The target was the enamine deaminase RidA from the Terrabacteria group.

Target sequence: MNQNIKLLRNSNLADVSYAYASEIAEGSKIYHLAGACPLDRDGKVPENLSIGEQATLCVENIQSVLAQIGATLKDIAYTRVLVATQDRDDLVEAWHAYEAFMGEHDAPSTLHGVTVLGYPNQKVEIEVVVAIK

Starting binder sequence: MGKSERFKFEFEGREIDARVDRLVKNVFLGMAYENGGIVAAVAYRLEDGELKPISKSQFPKELKEALKRAIVEQRIVEKVLAQ

Here is the predicted structure of the unmutated complex.
Amino acid sequence: MNQNIKLLRNSNLADVSYAYASEIAEGSKIYHLAGACPLDRDGKVPENLSIGEQATLCVENIQSVLAQIGATLKDIAYTRVLVATQDRDDLVEAWHAYEAFMGEHDAPSTLHGVTVLGYPNQKVEIEVVVAIK
Amino acid sequence: MGKSERFKFEFEGREIDARVDRLVKNVFLGMAYENGGIVAAVAYRLEDGELKPISKSQFPKELKEALKRAIVEQRIVEKVLAQ
Repeated sequence: MNQNIKLLRNSNLADVSYAYASEIAEGSKIYHLAGACPLDRDGKVPENLSIGEQATLCVENIQSVLAQIGATLKDIAYTRVLVATQDRDDLVEAWHAYEAFMGEHDAPSTLHGVTVLGYPNQKVEIEVVVAIK
Repeated sequence: MGKSERFKFEFEGREIDARVDRLVKNVFLGMAYENGGIVAAVAYRLEDGELKPISKSQFPKELKEALKRAIVEQRIVEKVLAQ
């Protein structure tokens, strides 16, 4: 009920699985999280993770930051999913792994293939903007 | 590490290649491929022995239903969990 973020649909646009915009309540604190990389506690991307598993680890690392600031995934106002690939199938895999955690909270999002990401073995990075009161 | 199971199923007279990955304890990602390209992807949560779709996939409904049916009939989740 006391949602800090309202998701905007638009009936004049295609019916897609994400909101076209998010409205952040006046007076909110806005957090721009660093791009979440699929790092373990040793700062390495584990070997032999699928695209979906890397996306999952990114979301888990986001959740750790959210817990620190008293937020949940429902406080995400915007998401960018980045995948180091030229294969649309890898984009689809990453997207559905990410979406599995979001439930009914279909924050506005982008999904991009990029040439390379910053850590060895890294294929996925997820950026989020968060707003809480 | 990563736990997955590859399998095949039939849809409208065509053979579809598929894979289920375990993402976390009770969340699985099912993917279906035809002609080297993905034709369906659905995330599932395993609750009380039932596999419930939890993604808002835009893929054709009939193919998603066939994928789920194949996963259940071939006991794919059980095979992934046994790895």

All structures and effects on binding described here were estimates from a structure prediction model, not measurements.

## Step 1

Following L29A/K56R, the target was predicted to be bound far more weakly than by the starting design, which remained the working design. Binder strand residue L29 had grazed target E93 and H96. Binder loop residue K56, although near target R9, had formed a salt bridge with D106 and a backbone hydrogen bond to E99. The variant could not be placed reliably, despite keeping a positive charge at position 56.

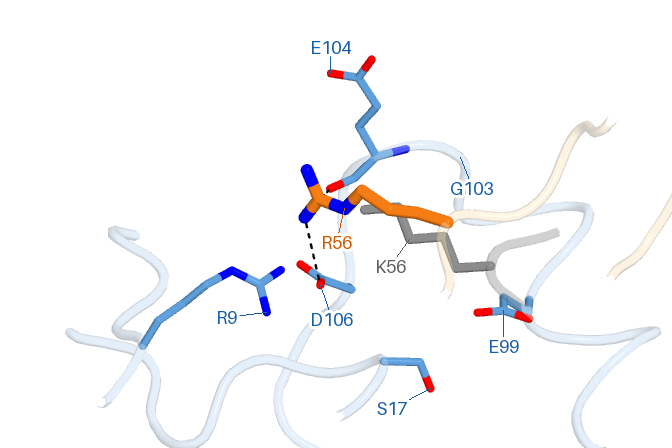
K56R near target R9, E99 and D106, with the old side chain in gray, the new one in orange and target residues in blue. Dashes in these pictures mark polar contacts in a single prediction; a bond that most other predictions lack is treated as absent in the text.

## Step 2

The L23T/L29K/I38E substitutions sharply reduced predicted affinity and were discarded. On the binder's strands, L23 had packed against target G52 and A97, and I38 against D89 and V92. No dependable pose emerged. All the mutations replaced hydrophobic side chains with polar ones, and glutamate at position 38 may have been repelled by target D89.

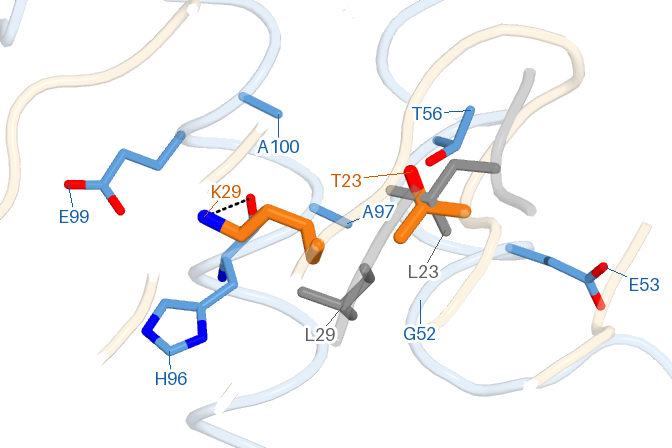
L23T/L29K with target G52, H96 and A97.

## Step 3

For A41M/A43V/R45M, predicted affinity was severely compromised, and the working design stood. Along one binder strand, A41 had rested on target H96, A43 on A100, and R45 had brushed A100. The variant's placement was uncertain; larger side chains at the alanine positions may have held the sheet away from the target helix.

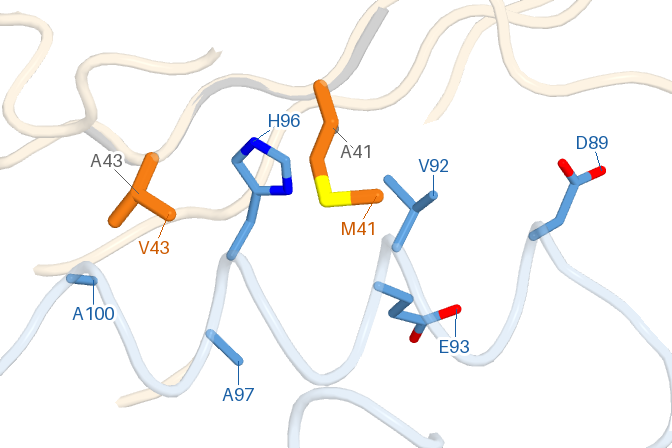
A41M/A43V, laid onto the earlier design's pose, with target H96 and A100.

## Step 4

The M1N/R22N/I38F variant was expected to bind far more weakly than the working design and was dropped. Binder M1 had made no stable contact and R22 had only skimmed target E53. With no reliable complex to inspect, suspicion fell on I38F, whose ring might not fit against target D89 and V92.

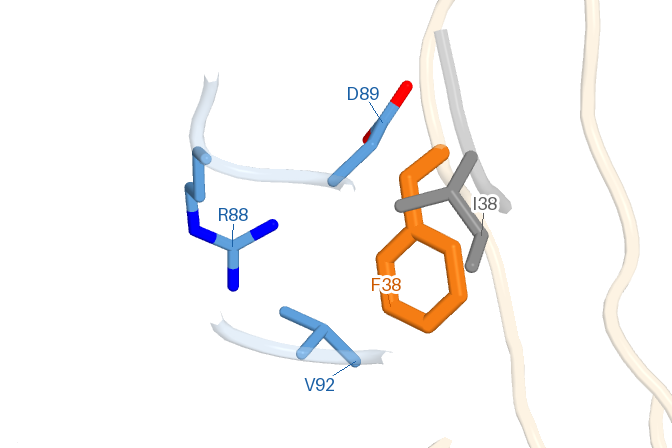
I38F with target R88, D89 and V92.

## Step 5

After L23F/V24I, modelled binding was much poorer, and neither mutation was kept. Binder L23 had lain against target G52 and A97, and V24 against F101. Both replacements were hydrophobic, yet the binder lacked a convincing pose, suggesting that shape mattered here as well.

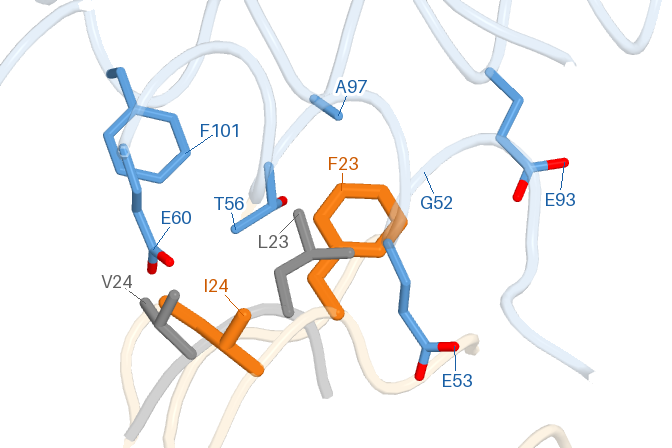
L23F/V24I with target G52, A97 and F101.

## Step 6

The V24L/K56D substitutions greatly lowered computed affinity and were rejected. No pose was trustworthy. Leucine added bulk beside target F101, while aspartate put a negative charge where binder K56 had paired with target D106, a plausible source of repulsion.

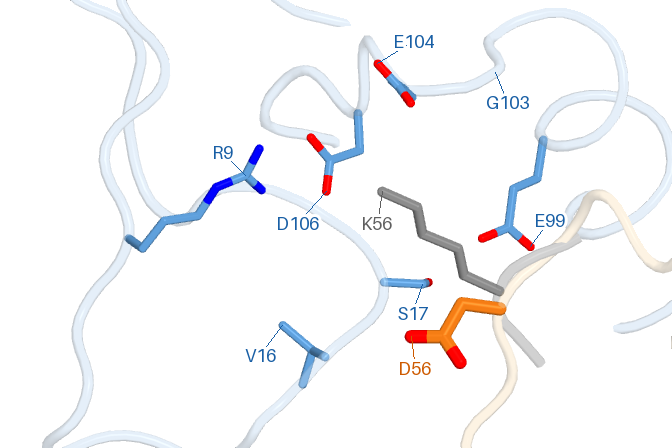
K56D with target R9, E99 and D106.

## Step 7

Predicted affinity for R19E/K56E was heavily impaired, leaving the working design unchanged. Binder strand residue R19 had formed a salt bridge with target E93, as K56 had with D106. The charge reversals would have set acids against acids, which may explain why the binder found no settled position.

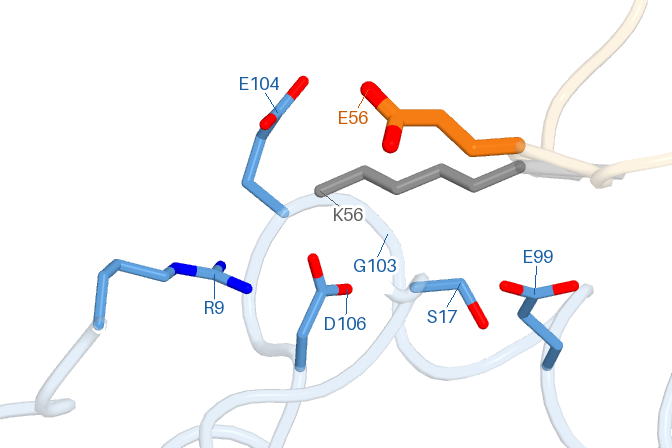
K56E, laid onto the earlier design's pose, with target R9, E99 and D106.

## Step 8

The D21E/I54A variant was expected to bind more tightly and became the working design. Binder strand residue D21 had sat unfavorably near target E93. The longer glutamate remained near that charge but also hydrogen-bonded to target S50. In the binder's loop, A54 packed on target A100 as isoleucine had. Elsewhere, binder R45 gained a hydrogen bond to the A100 backbone and S55 came to rest on target E99. The smaller residue 54 may have allowed closer approach, although the mutations were not tested separately.

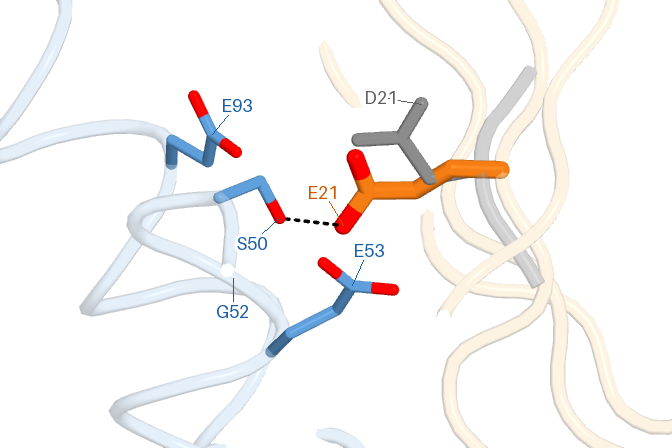
D21E with target S50, E53 and E93.

## Step 9

Following R22M/A41L, the target was predicted to be held far less tightly, and the variant was set aside. Binder R22 had been marginal to the interface, whereas A41 had lain directly on target H96. The pose was unresolved, as with A41M, again suggesting little room at position 41.

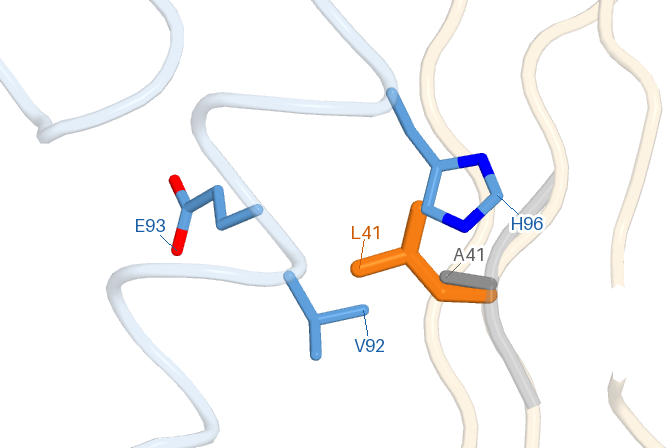
A41L with target V92, E93 and H96.

## Step 10

The E21R/A54G/K56N substitutions cut predicted affinity steeply and were not retained. They altered the binder side chains that had engaged target S50, A100 and D106, respectively, and glycine may also have loosened the loop. Without a credible pose, these effects could not be separated.

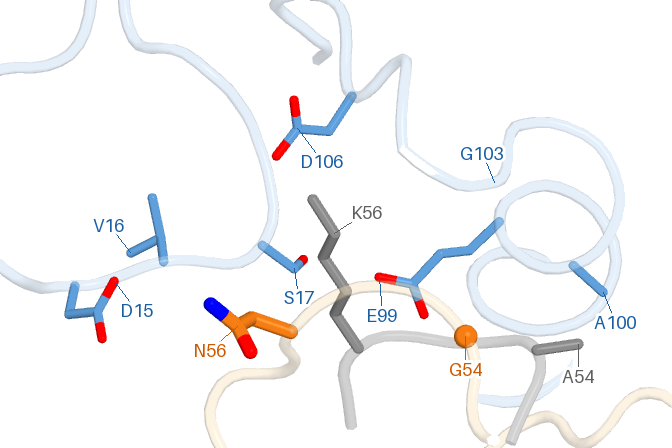
A54G/K56N with target E99, A100 and D106.

## Step 11

For E21D/V24I/A54F, computed affinity was badly compromised, so the working design was kept. The variant was not docked with any certainty. Aspartate had earlier failed to reach target S50, and phenylalanine may have crowded A100. Both positions also differed from the working design alongside V24I, whose own effect near target F101 remained unclear.

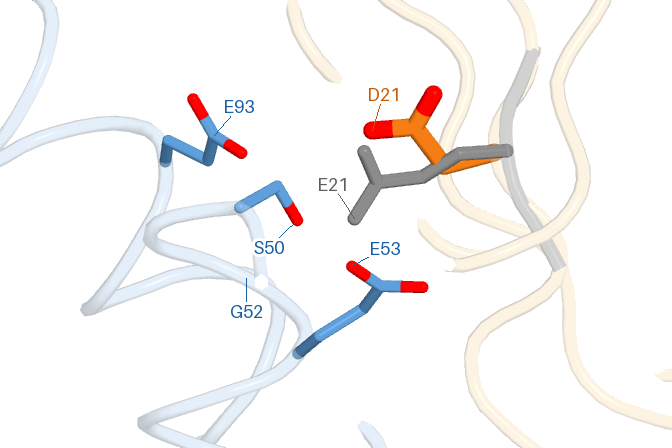
E21D, laid onto the earlier design's pose, with target S50 and E93.

## Step 12

The M1A/R19L/K56A variant was expected to bind about as tightly as the working design, which it did not replace. Binder residue 1 went from grazing target L49 and E53 to packing on N48. L19 made no lasting contact, losing the salt bridge to target E93. A56 lost the bridge to target D106 and the unfavorable approach to R9, but kept the backbone hydrogen bond to E99. The bridges thus seemed dispensable in this combination, so their loss alone probably did not explain the earlier results.

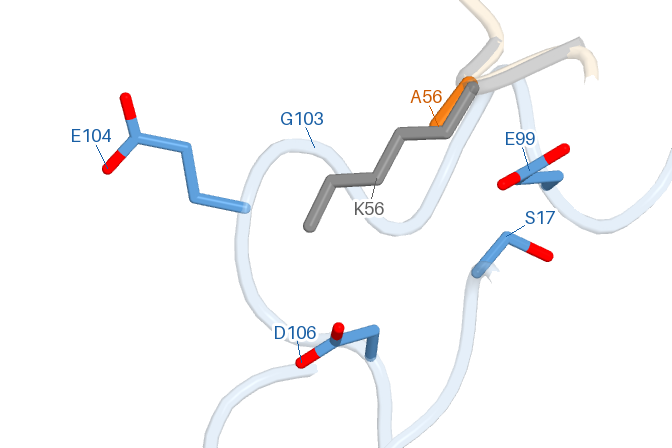
K56A with target S17, E99 and D106.

## Step 13

With M31L/G37R, the target was predicted to be bound more strongly, and this variant became the working design. Binder strand residue L31 packed on target E93 as methionine had. On the adjacent strand, G37 had scarcely reached target D89, whereas R37 formed salt bridges with D87 and D89. A positive charge at this acidic patch offered a likely explanation, although leucine may have contributed.

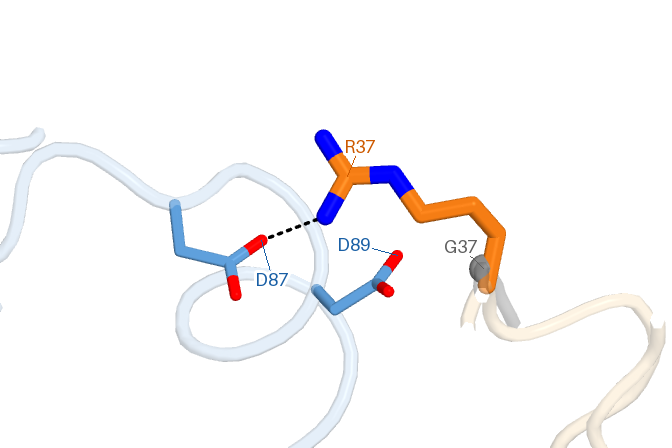
G37R with target D87 and D89.

## Step 14

The E21L/L31K substitutions strongly reduced modelled affinity and were abandoned. Leucine could not reproduce the hydrogen bond from binder E21 to target S50, and lysine put a charge where L31 had packed on target E93. Both looked electrostatically reasonable near that acid, yet no reliable pose was found.

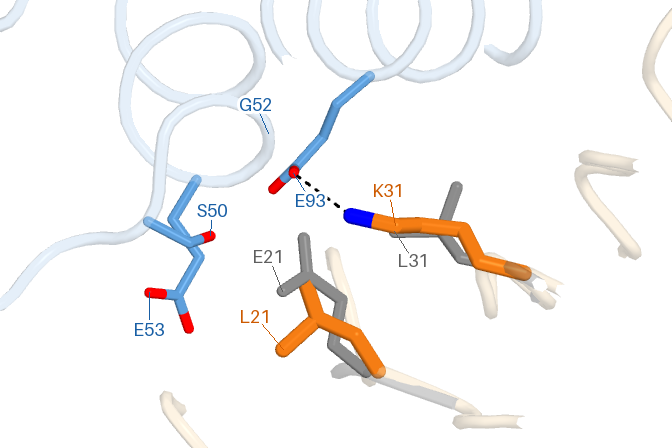
E21L/L31K with target S50 and E93.

## Step 15

Predicted affinity for L23F/I38M was greatly diminished, and the working design stood. The binding geometry was undetermined. As in step 5, phenylalanine may have been too large for the surface at target G52 and A97, while methionine may have fitted V92 less well than the branched binder I38.

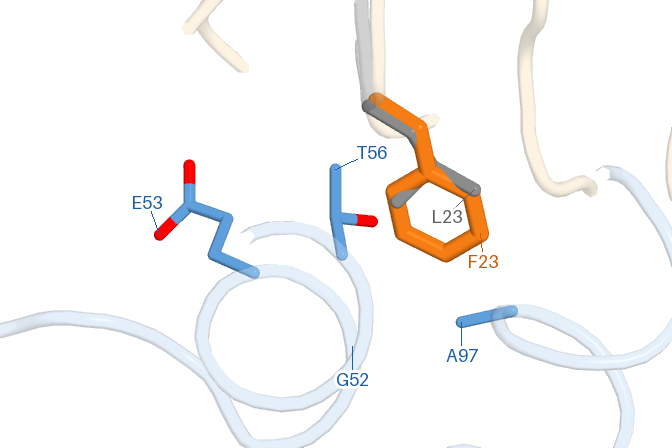
L23F with target G52, E53 and A97.

## Step 16

The E21H/Q58R variant was expected to bind much more weakly and was not adopted. Binder H21 only brushed target S50, losing the hydrogen bond. In the binder's loop, R58 kept glutamine's hydrogen bond to the target D15 backbone but lost its packing on V16. The salt bridge from binder R19 to target E93 also disappeared. Given step 12, the losses at S50 and V16 seemed the likelier causes.

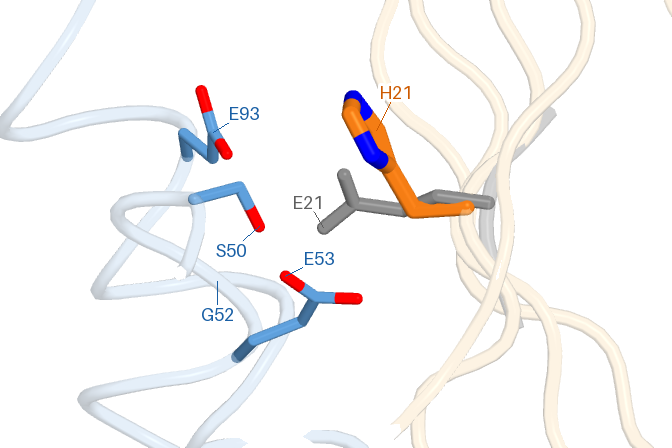
E21H with target S50, E53 and E93.

## Step 17

Following L23K/A54I, predicted binding fell far below that of the working design, which was retained. No firm pose was obtained. Isoleucine at binder position 54 had been accommodated in the starting design, so the likelier cause was lysine, which brought a charge to the nonpolar contact with target G52 and A97.

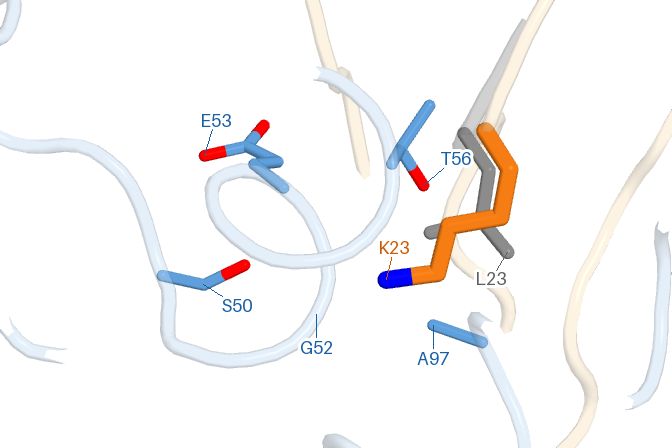
L23K with target G52, E53 and A97.

## Step 18

The I38S/A43L/S57L substitutions caused a large drop in computed affinity and were discarded. Serine removed hydrophobic bulk that had covered target D89 and V92. The leucines enlarged binder A43, which had packed on target A100, and loop residue S57, which had skimmed H96. The pose was ambiguous, leaving lost packing and crowding both possible.

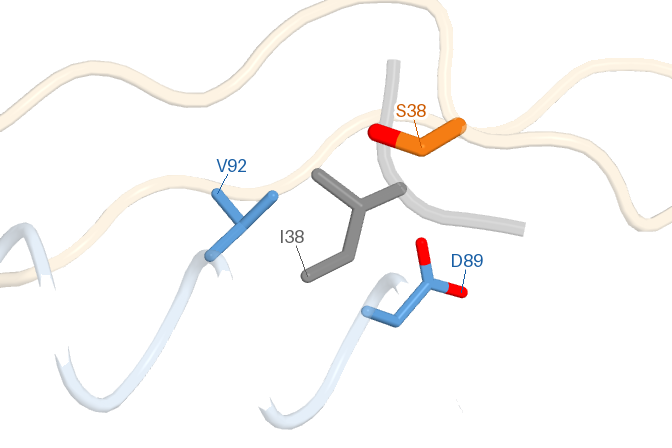
I38S with target D89 and V92.

## Step 19

For V24R/G30A/V80I, predicted affinity was improved, and the mutations were carried forward. Binder V24 had packed only on target F101. R24 kept that contact, extended along T56 and E60, and formed a salt bridge with E60, while binder V27 also settled on F101. Arginine's long aliphatic stem and charged tip appeared to suit this mixed surface. Binder positions 30, in a strand, and 80, in a helix, made no persistent target contact before or after, though indirect effects could not be excluded.

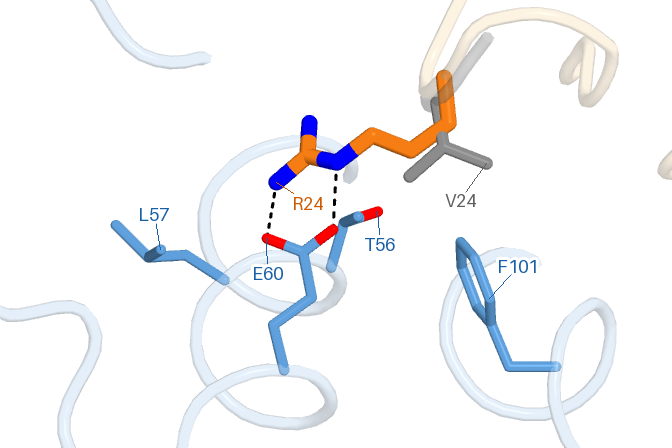
V24R with target T56, E60 and F101.

## Final design

The best design carried D21E/V24R/G30A/M31L/G37R/I54A/V80I. It had a confidently modelled interface and was predicted to bind far better than the starting design.

Final binder sequence: MGKSERFKFEFEGREIDARVERLRKNVFLALAYENGRIVAAVAYRLEDGELKPASKSQFPKELKEALKRAIVEQRIVEKILAQ

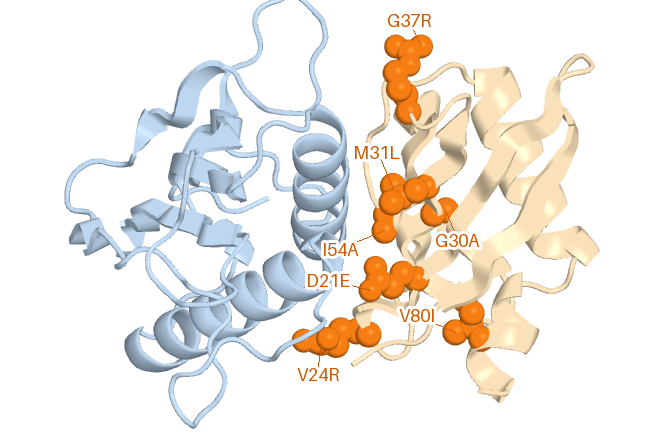
The final complex, with the target in pale blue, the binder in pale orange and side chains that differ from the start as orange spheres.

## What the predictions favored

The predictions favored a binder sheet lying closely against the target's helices, although every step combined mutations and single-position preferences remained inferences. Medium-sized aliphatic binder residues carried the central packing: L23 on target G52, E53 and A97, V27 on F101, L29 on H96, L31 on E93, and I38 on D89 and V92. Binder F59 also covered V92. Alanine was favored at binder positions 41, 43 and 54, facing target H96 and A100.

Around this core, the predictions favored long polar side chains on the binder: E21 reaching target S50, R24 spanning F101 and E60, and R45 bonding to the A100 backbone. Binder R37 near target D87 and D89 accompanied a gain, but its salt bridges were not evident in the final model. The bridges from binder R19 and K56 appeared less important.

Changes to avoid, on these predictions, were added bulk at binder positions 41 and 43, polar or aromatic residues at 23 and 38, lysine at 31, replacement of E21, and acids at 19 or 56, opposite target E93 and D106.